# Substitutions in an antibody against the PriA helicase domain

The starting design was an antibody Fv placed against the helicase ATP-binding domain of PriA, a replication restart protein from Bacillus subtilis. All structures and outcomes here came from computer prediction, and none was tested by experiment.

Target: TLDSDEHKVFLLHGVTGSGKTEIYLQSIEKVLAKGKEAIVLVPEISLTPQMVNRFKGRFGSQVAVMHSGLSTGEKYDEWRKIHRKEVRLVVGARSAIFAPFENLGMIIIDEEHESSYKQEEMPRYHAKEVAIKRAEHHSCPVVLGSATPTLESYARAQKGVYELLSL

Starting design: VH: QVQLQQSGTELKKPGASVKISCKATGYFFKSSFMEWIKQRPGHGLEWIGEILVVFSLTNYNENFKGKATFTANTSSNTVYMQLSSLTSEDSAVYYCARFTGSLSLGYWGQGTLVTVSA VL: DIVMTQSQKFMSTSVGDRVSVTCKASQNVKNYLAWYQEKPGQSPKTLIYSASNRASGVPDRFTGSASGTDFTLTITNVQSEDLAEYFCQQHYGRQSTFGGGTKLEIK

Here is the predicted structure of the unmutated complex.
């Protein structure tokens, strides 16, 4: 269901340890097999070496990682990899939603309830809103993962605006 | 559709400074490497440098360090290049351009003529 | 700095001819090489990216090739609208550089 070529927002509801990450990995595998690209947003605090290693272990050199611990030069070099088509997957925090992929096939936002996805400083934006707009442009799915979905997201799933997937 | 609209022709005296704007219309301004290029008659194209807008990271050609300064205003989708301490050698057409996933400068502004004369 | 050398500053040809514009890199730039066309009164536009890939809308008569550090833009069946200056650009290094340009004149 997550490999649709349509702009569709899925709310993936599952507790920690329920298999959400493996669903992300399998979905990304299908996207990359189609020759398309993917963005995975993870809150900065959740972007651990273990999380990074799961993505790198699965996808090898096809992954760019964007987090606040990178030096200025490292951020520059990682962003260049995306532009140069040396990578087809970015895993990162809020600003990774701006990754310059031109053949985007999926956007995943893990822990979608996290307040850190909203930039309150000017210019203000919310990563979820940007993701939905990008996905509409590229006609690809957005997957919002959470053990504790926001009331807004849950209400949208109840109204059928988002498709709820429970684990 | 991405389009790049530059500010108009500038006539300046030696020693002055000039600030050229480049307004992007269209999609995904923040993700861009925005580059600046100088063209003097008989000298071809010269890469001045670039700004990665999302991180406000600049990378200058060594020959233009201290001469050119890049800034961006993300609320107006505009990048700027300021040229300081102008001399006659700064008289040129200046282009802004966007590096794209076609691995080249896929979108170019119309150019801004800067003339420096006493 | 990676120097890009276009040794021919001017070339003259006739409609229907085949012409080759060359560009030599001072060191290996892999395939991080683009070719641009600048027609009189117009901004440059991309012809070739990644050394050999034609940009969208570029006619098949434009071909890019590479051998080591030697890059070639070949134009077959030259048309009158190909009157332009042609530039190579490397973007392998953090310091990007252009070739000096080759002006193509059509008799």
């Amino acid at each position: 269901t997550l490999d649709s070529d349509e702009h569709k927002v899925f709310l993936l509801h599952g507790v920690t340890g329920s298999g959400k990450t493996e669903i992300y990995l399998q979905s990304i595998e299908k996207v990359l097999a189609k020759g398309k690209e993917a963005i995975v947003l993870v809150p900065e605090i959740s972007l651990t070496p273990q999380m990074v290693n799961r993505f790198k272990g699965r996808f090898g050199s096809q992954v760019a990682v964007m987090h606040s611990g990178l030096s200025t030069g490292e951020k520059y070099d990682e962003w260049r990899k995306i532009h140069r088509k040396e990578v087809r997957l970015v895993v990162g925090a809020r600003s990774a939603i701006f990754a310059p992929f031109e053949n985007l096939g999926m956007i995943i936002i893990d822990e979608e309830h996290e307040s850190s996805y909203k930039q309150e400083e000017m210019p203000r934006y919310h990563a979820k809103e940007v993701a939905i707009k990008r996905a509409e442009h590229h006609s690809c799915p957005v997957v919002l993962g959470s053990a504790t979905p926001t009331l807004e997201s849950y209400a949208r799933a109840q109204k059928g605006v988002y498709e709820l997937l429970s684990l | 559709q991405v389009q790049l609209q530059q500010s108009g022709t500038e006539l300046k005296k030696p020693g002055a400074s000039v600030k050229i704007s480049c307004k992007a219309t269209g999609y995904f301004f923040k993700s861009s490497f925005m580059e600046w290029i100088k063209q003097r008659p008989g000298h071809g194209l010269e890469w001045i440098g670039e700004i990665l807008v999302v991180f406000s990271l600049t990378n200058y050609n060594e020959n233009f360090k201290g001469k050119a300064t890049f800034t961006a205003n993300t609320s107006s989708n505009t990048v700027y290049m300021q040229l300081s301490s102008l001399t006659s050698e700064d008289s040129a057409v200046y282009y802004c351009a966007r590096f794209t996933g076609s691995l080249s400068l896929g979108y170019w502004g119309q150019g801004t003529l800067v003339t420096v004369s006493a | 700095d990676i120097v890009m050398t276009q040794s021919q500053k001017f070339m003259s040809t006739s409609v229907g001819d085949r012409v080759s514009v060359t560009c030599k890199a001072s060191q290996n730039v892999k395939n991080y090489l683009a070719w641009y066309q600048e027609k009189p009164g117009q901004s440059p536009k991309t012809l070739i990216y990644s050394a050999s890939n034609r940009a969208s809308g570029v006619p098949d008569r434009f071909t890019g090739s590479a051998s080591g550090t030697d890059f070639t833009l070949t134009i077959t069946n030259v048309q009158s609208e190909d009157l332009a200056e042609y530039f190579c650009q490397q973007h392998y290094g953090r310091q990007s550089t252009f070739g000096g340009g080759t002006k193509l004149e059509i008799k």

Numbering runs sequentially along each chain, without an antibody numbering scheme.

The Fv straddled the target helix bearing Y76, W79, R80, H83 and R84. Heavy CDR-H2 covered target Y76 and W79, while CDR-H1 extended toward target F98, P100 and R134. CDR-H3 lay near target H83, and the light chain made mostly polar contacts with target D77, R80, R84 and E86. Each mutant was built on, and compared with, the best design so far, called the incumbent.

## 1. Heavy S31T

Heavy S31, in CDR-H1, made backbone hydrogen bonds to target W79 and H83 and rested against F98 and P100. On this prediction, S31T would weaken binding, so the starting design stayed.

The mutant could not be placed reliably on the target. Threonine branches right beside the backbone and may have crowded the loop, but no dependable contacts were available to check this.

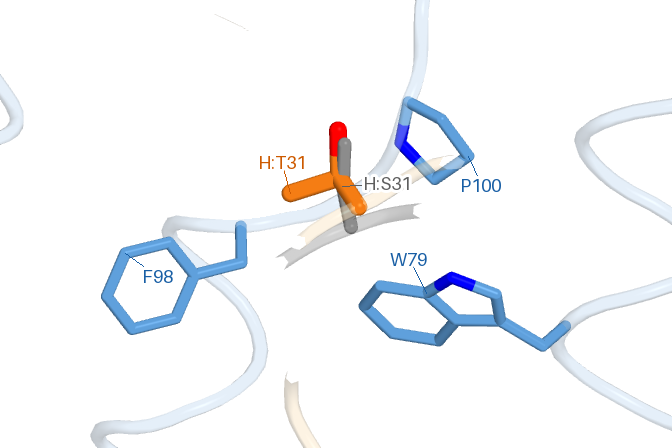
Heavy S31T near target W79, F98 and P100, with the old side chain gray, the new one orange and target residues blue. In every panel, a dashed line is a polar contact in that particular model; a bond that most other predictions lack is treated as absent in the text.

## 2. Heavy L52I

Heavy L52, in CDR-H2, leaned on target W79. In simulations of the complex, the L52I mutant was predicted to bind more favorably, and it became the incumbent.

Isoleucine reached both target Y76 and W79, so moving the branch probably fitted this aromatic surface better. Nearby, heavy S31 traded its earlier hydrogen bonds for one to the backbone of target F98. Heavy K30 also reached target P123, and heavy L103 reached target K85.

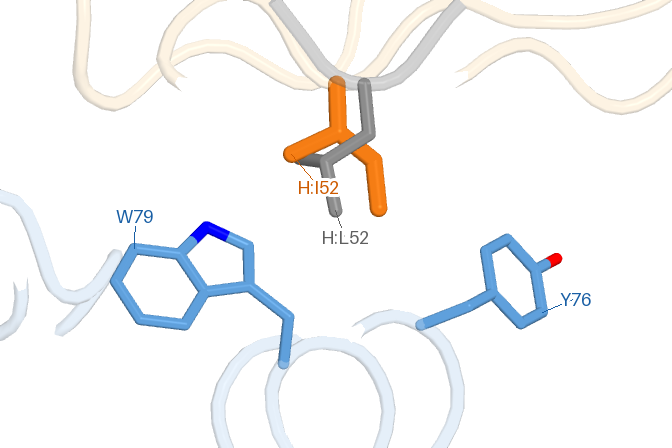
Heavy L52I beside target Y76 and W79.

## 3. Heavy F99Y

Heavy F99, in CDR-H3, contacted target H83 and R84, with a backbone hydrogen bond to H83. F99Y left predicted binding about as it was and was not kept.

Tyrosine retained only the packing against target H83. Its hydroxyl found no target partner, suggesting that the added polarity had little to offer here.

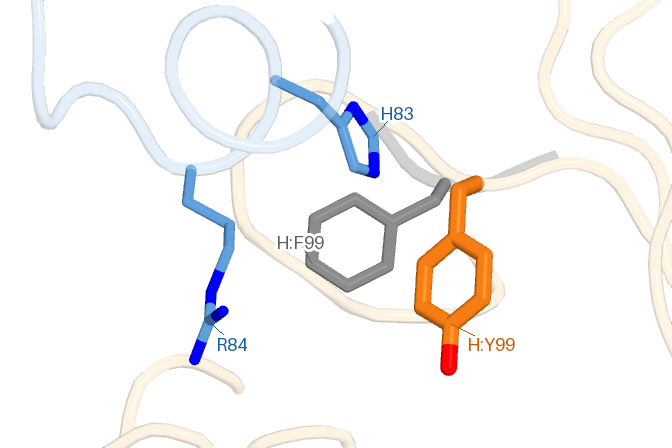
Heavy F99Y beside target H83 and R84.

## 4. Heavy F28V/light R94K

Heavy F28, in CDR-H1, lay against target K133 and R134. Light R94, in CDR-L3, touched target Y76 and formed a salt bridge with D77. Together, the substitutions severely compromised predicted affinity, and the incumbent stood.

Lysine preserved the arginine's contacts, whereas valine made no lasting contact with the target. Losing a ring that could cover the aliphatic stems of lysine and arginine was the likelier cause, though neither substitution was tested alone.

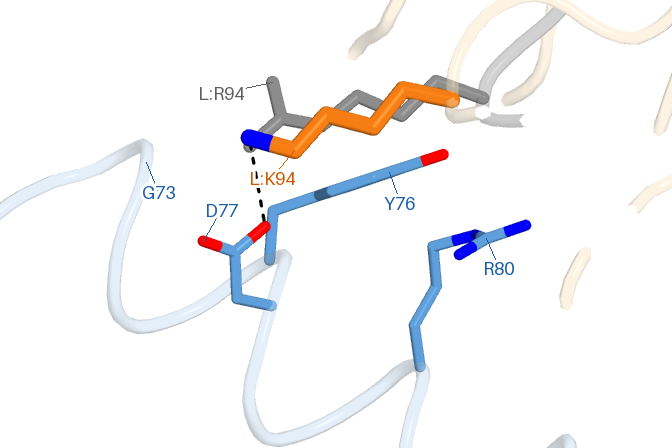
Light R94K among target G73, Y76, D77 and R80.

## 5. Light H91N

Light H91, in CDR-L3, made backbone hydrogen bonds to target R80 and R84, and its side chain also engaged R84. H91N was predicted to make little difference to binding and was dropped.

Asparagine kept only the backbone bond to target R80, while heavy F28 gained contact with target H137. Either the lost contacts mattered little or the gain offset them.

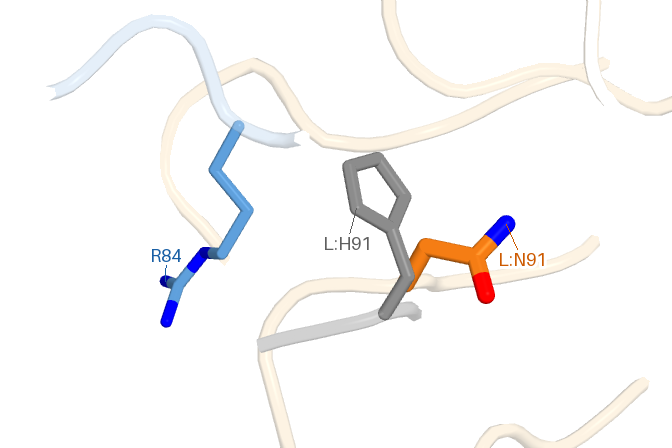
Light H91N beside target R84.

## 6. Heavy S31L

In the incumbent, heavy S31 hydrogen-bonded to the backbone of target F98. The S31L mutant was computed to bind about as favorably, so serine stayed.

Leucine gave up that bond and nestled against target F98 and R134, perhaps an even exchange. Since this larger residue fitted, threonine's trouble probably lay in its shape, although it had been tested before heavy L52I.

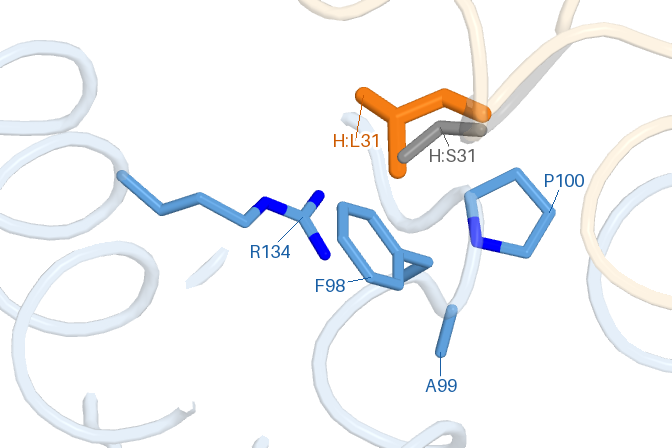
Heavy S31L near target F98, A99, P100 and R134.

## 7. Light Y32D

Light Y32, in CDR-L1, hydrogen-bonded to target E86. Y32D left computed binding essentially unchanged and was not adopted.

Aspartate formed a salt bridge with target R84 instead. Charged groups give up favorable contacts with water when they pair, which may explain why the exchange brought no gain.

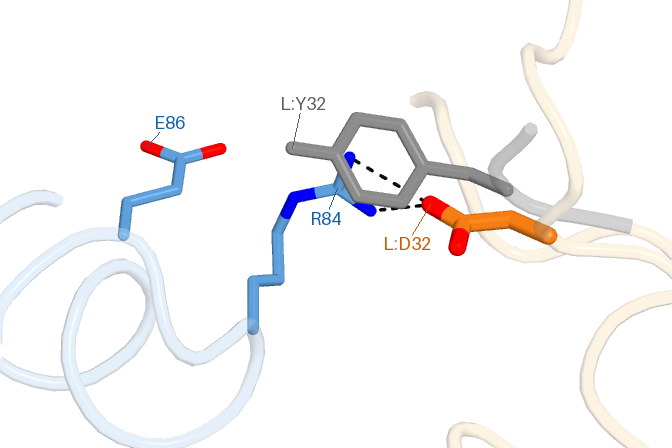
Light Y32D near target R84 and E86.

## 8. Heavy F33W

Heavy F33, in CDR-H1, sat against target W79 and H83. With F33W, predicted affinity was conserved, and the incumbent remained.

The larger ring also reached target Y76 and R80, but heavy N59 lost its packing against target Y76, among other shifts. The extra bulk seemed to redistribute contacts without improving the fit.

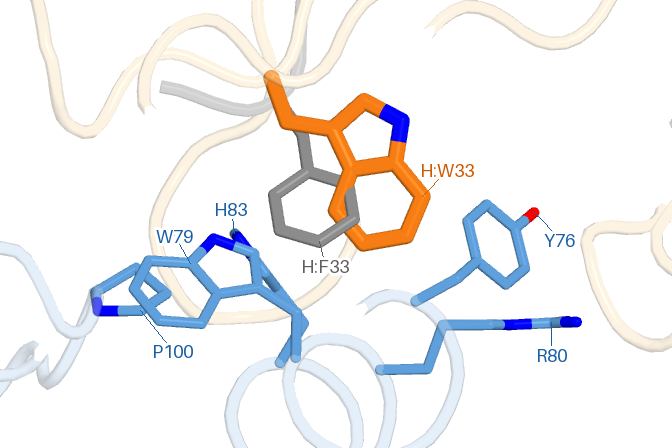
Heavy F33W among target Y76, W79, R80, H83 and P100.

## 9. Heavy K30L/L57I

Heavy K30, in CDR-H1, touched target F98 and P123, and heavy L57, in CDR-H2, touched target T72. On this prediction, the pair would strengthen binding, and both substitutions entered the incumbent.

Leucine kept the lysine's partners without bringing a charge to that nonpolar patch. Isoleucine spread along the helix to target T72, K75 and Y76. Either effect could have helped, and their shares could not be separated.

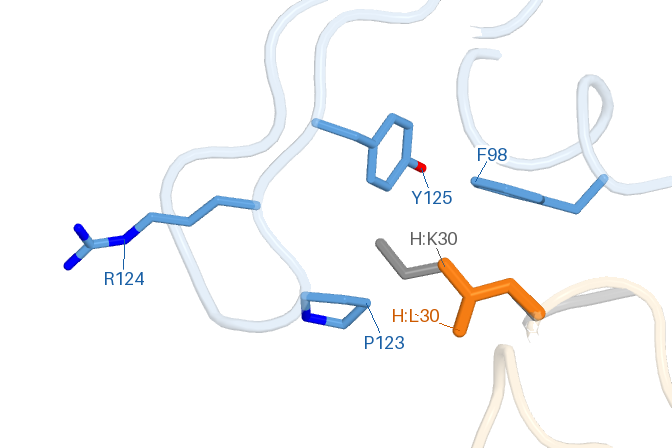
Heavy K30L near target F98, P123, R124 and Y125.

## 10. Light Y92G

Light Y92, in CDR-L3, hydrogen-bonded to target R80 through its backbone. In simulation, the Y92G mutant was predicted to bind about as favorably as the incumbent, and it was set aside.

Glycine made backbone bonds to both target R80 and R84. Removing the whole side chain cost nothing evident, suggesting that the main chain did the work here.

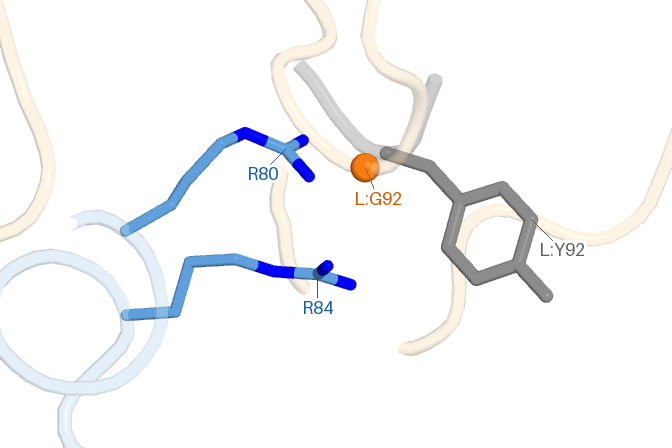
Light Y92G beside target R80 and R84.

## 11. Heavy F28Y/G101I

Heavy F28 now contacted target K133, R134 and H137, while heavy G101, in CDR-H3, made a backbone hydrogen bond to target E102. The pair weakened predicted binding and was discarded.

Tyrosine retained only target H137. Isoleucine lost the bond to target E102 and merely grazed H83. The hydroxyl may have displaced the ring, or the loop may have needed glycine's small size and flexibility, but neither explanation was tested separately.

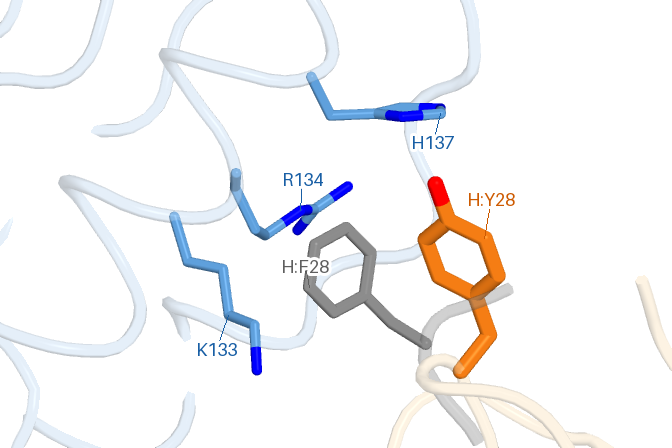
Heavy F28Y near target K133, R134 and H137.

## 12. Heavy S102R

Heavy S102, in CDR-H3, only brushed target E102. S102R gave much the same computed affinity and was not carried forward.

Arginine formed a salt bridge with target E102, and neighboring heavy T100 and L103 gained contacts with target H83. The cost of desolvating and ordering a long, charged side chain may have canceled these gains.

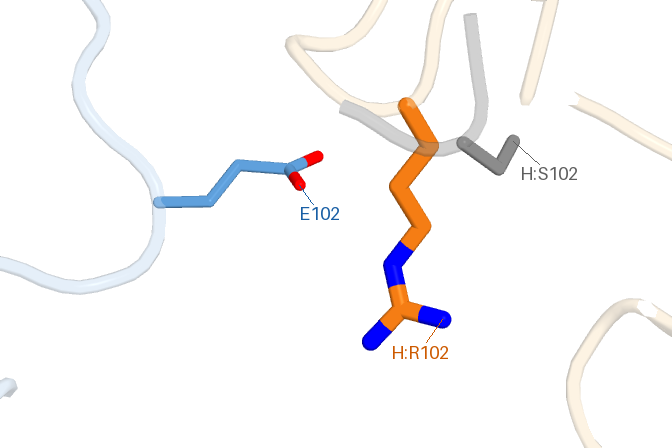
Heavy S102R beside target E102.

## 13. Light Y92W

Light Y92 still held target R80 through its backbone. Y92W was predicted to leave binding strength about the same, so tyrosine stayed.

Tryptophan kept that bond and added packing and a backbone bond with target R84, while light Y32 lost its bond to target E86. As with glycine, side-chain size seemed to matter little.

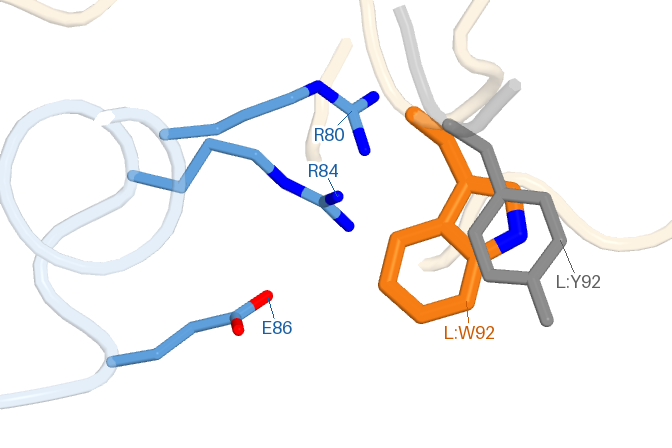
Light Y92W near target R80, R84 and E86.

## 14. Heavy Y27G

Heavy Y27, in CDR-H1, made only glancing contact with target F101, R134 and H137. The Y27G mutant was computed to bind about as well as the incumbent and did not replace it.

Glycine had no persistent target contact. The tyrosine apparently contributed little in this design.

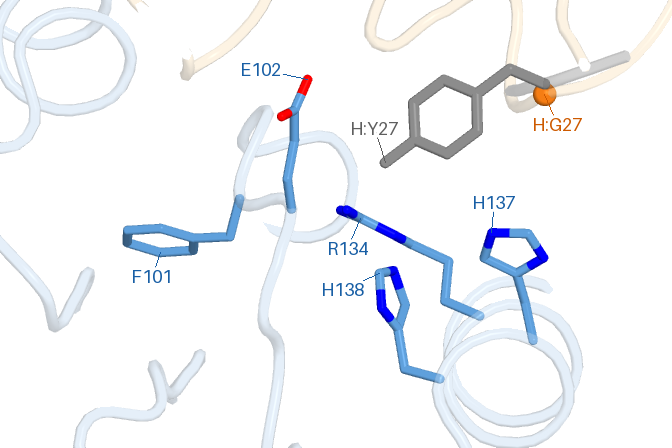
Heavy Y27G near target F101, E102, R134, H137 and H138.

## 15. Light Y92R

Light Y92, with its backbone bond to target R80, was next changed to arginine. Y92R left modelled binding as it was and was not retained.

The backbone bond survived. Even a positive charge near the target's arginines was tolerated, consistent with a position that worked through its main chain.

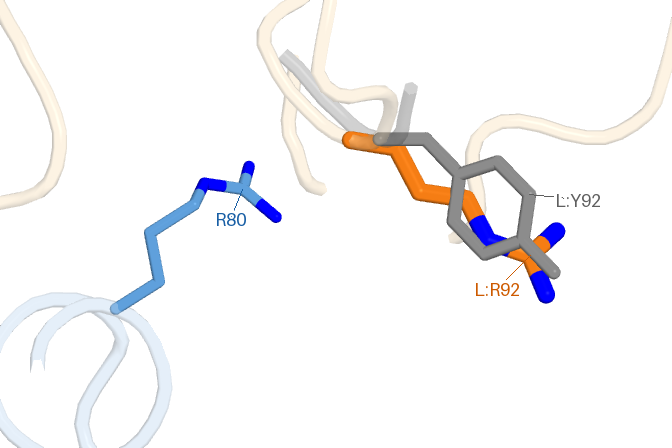
Light Y92R beside target R80.

## 16. Heavy S31M

Heavy S31 still hydrogen-bonded to the backbone of target F98. S31M improved predicted affinity, and the mutant became the incumbent.

Methionine lay against target F98, P100 and R134. Heavy Y27 gained packing and a hydrogen bond with target R134, and heavy F28 reached target F98, although heavy F33 lost target W79. A flexible, unbranched chain plausibly fitted where threonine did not, and it reached target P100, which leucine had missed. Those substitutions had, however, been tested on earlier incumbents.

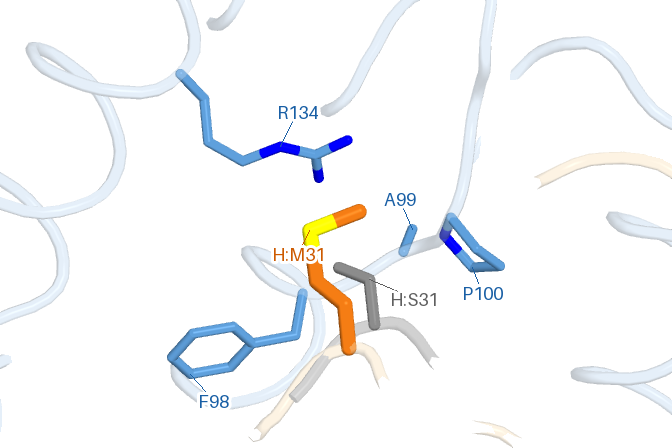
Heavy S31M near target F98, A99, P100 and R134.

## What the predictions favor for this target

The best design carried heavy K30L/S31M/L52I/L57I and an unchanged light chain. Its interface was modelled with confidence, and its predicted binding was far better than the starting design's.

Final design: VH: QVQLQQSGTELKKPGASVKISCKATGYFFLMSFMEWIKQRPGHGLEWIGEIIVVFSITNYNENFKGKATFTANTSSNTVYMQLSSLTSEDSAVYYCARFTGSLSLGYWGQGTLVTVSA VL: DIVMTQSQKFMSTSVGDRVSVTCKASQNVKNYLAWYQEKPGQSPKTLIYSASNRASGVPDRFTGSASGTDFTLTITNVQSEDLAEYFCQQHYGRQSTFGGGTKLEIK

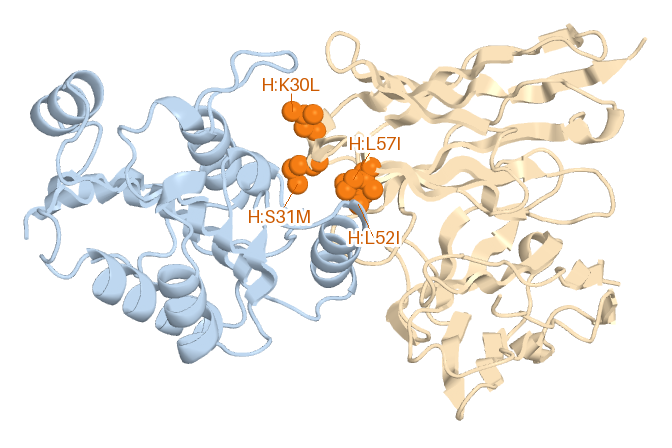
The final complex, with the target pale blue, the binder pale orange and the side chains that differ from the start shown as orange spheres.

The predictions favored well-fitted nonpolar side chains on two target surfaces. Along target T72, K75, Y76 and W79, they favored isoleucine at heavy 52 and possibly 57, beside the untested heavy V54 and F55. Around target F98, P100, P123 and R134, they favored methionine at heavy 31, with phenylalanine at 28 and possibly leucine at 30.

Heavy 33 and 99 covered target H83 with either of the aromatic residues tried at each. Light 91 to 93 held target R80 and R84 largely through backbone hydrogen bonds, and light 92 accepted widely different side chains. Light R94 supplied a positive partner for target D77.

The predictions argued against threonine at heavy 31 and, on the weaker evidence of paired substitutions, against replacing heavy F28 or G101. New salt bridges and larger aromatic rings brought no predicted gain, while every improvement involved an aliphatic or methionine side chain against a largely nonpolar part of the target.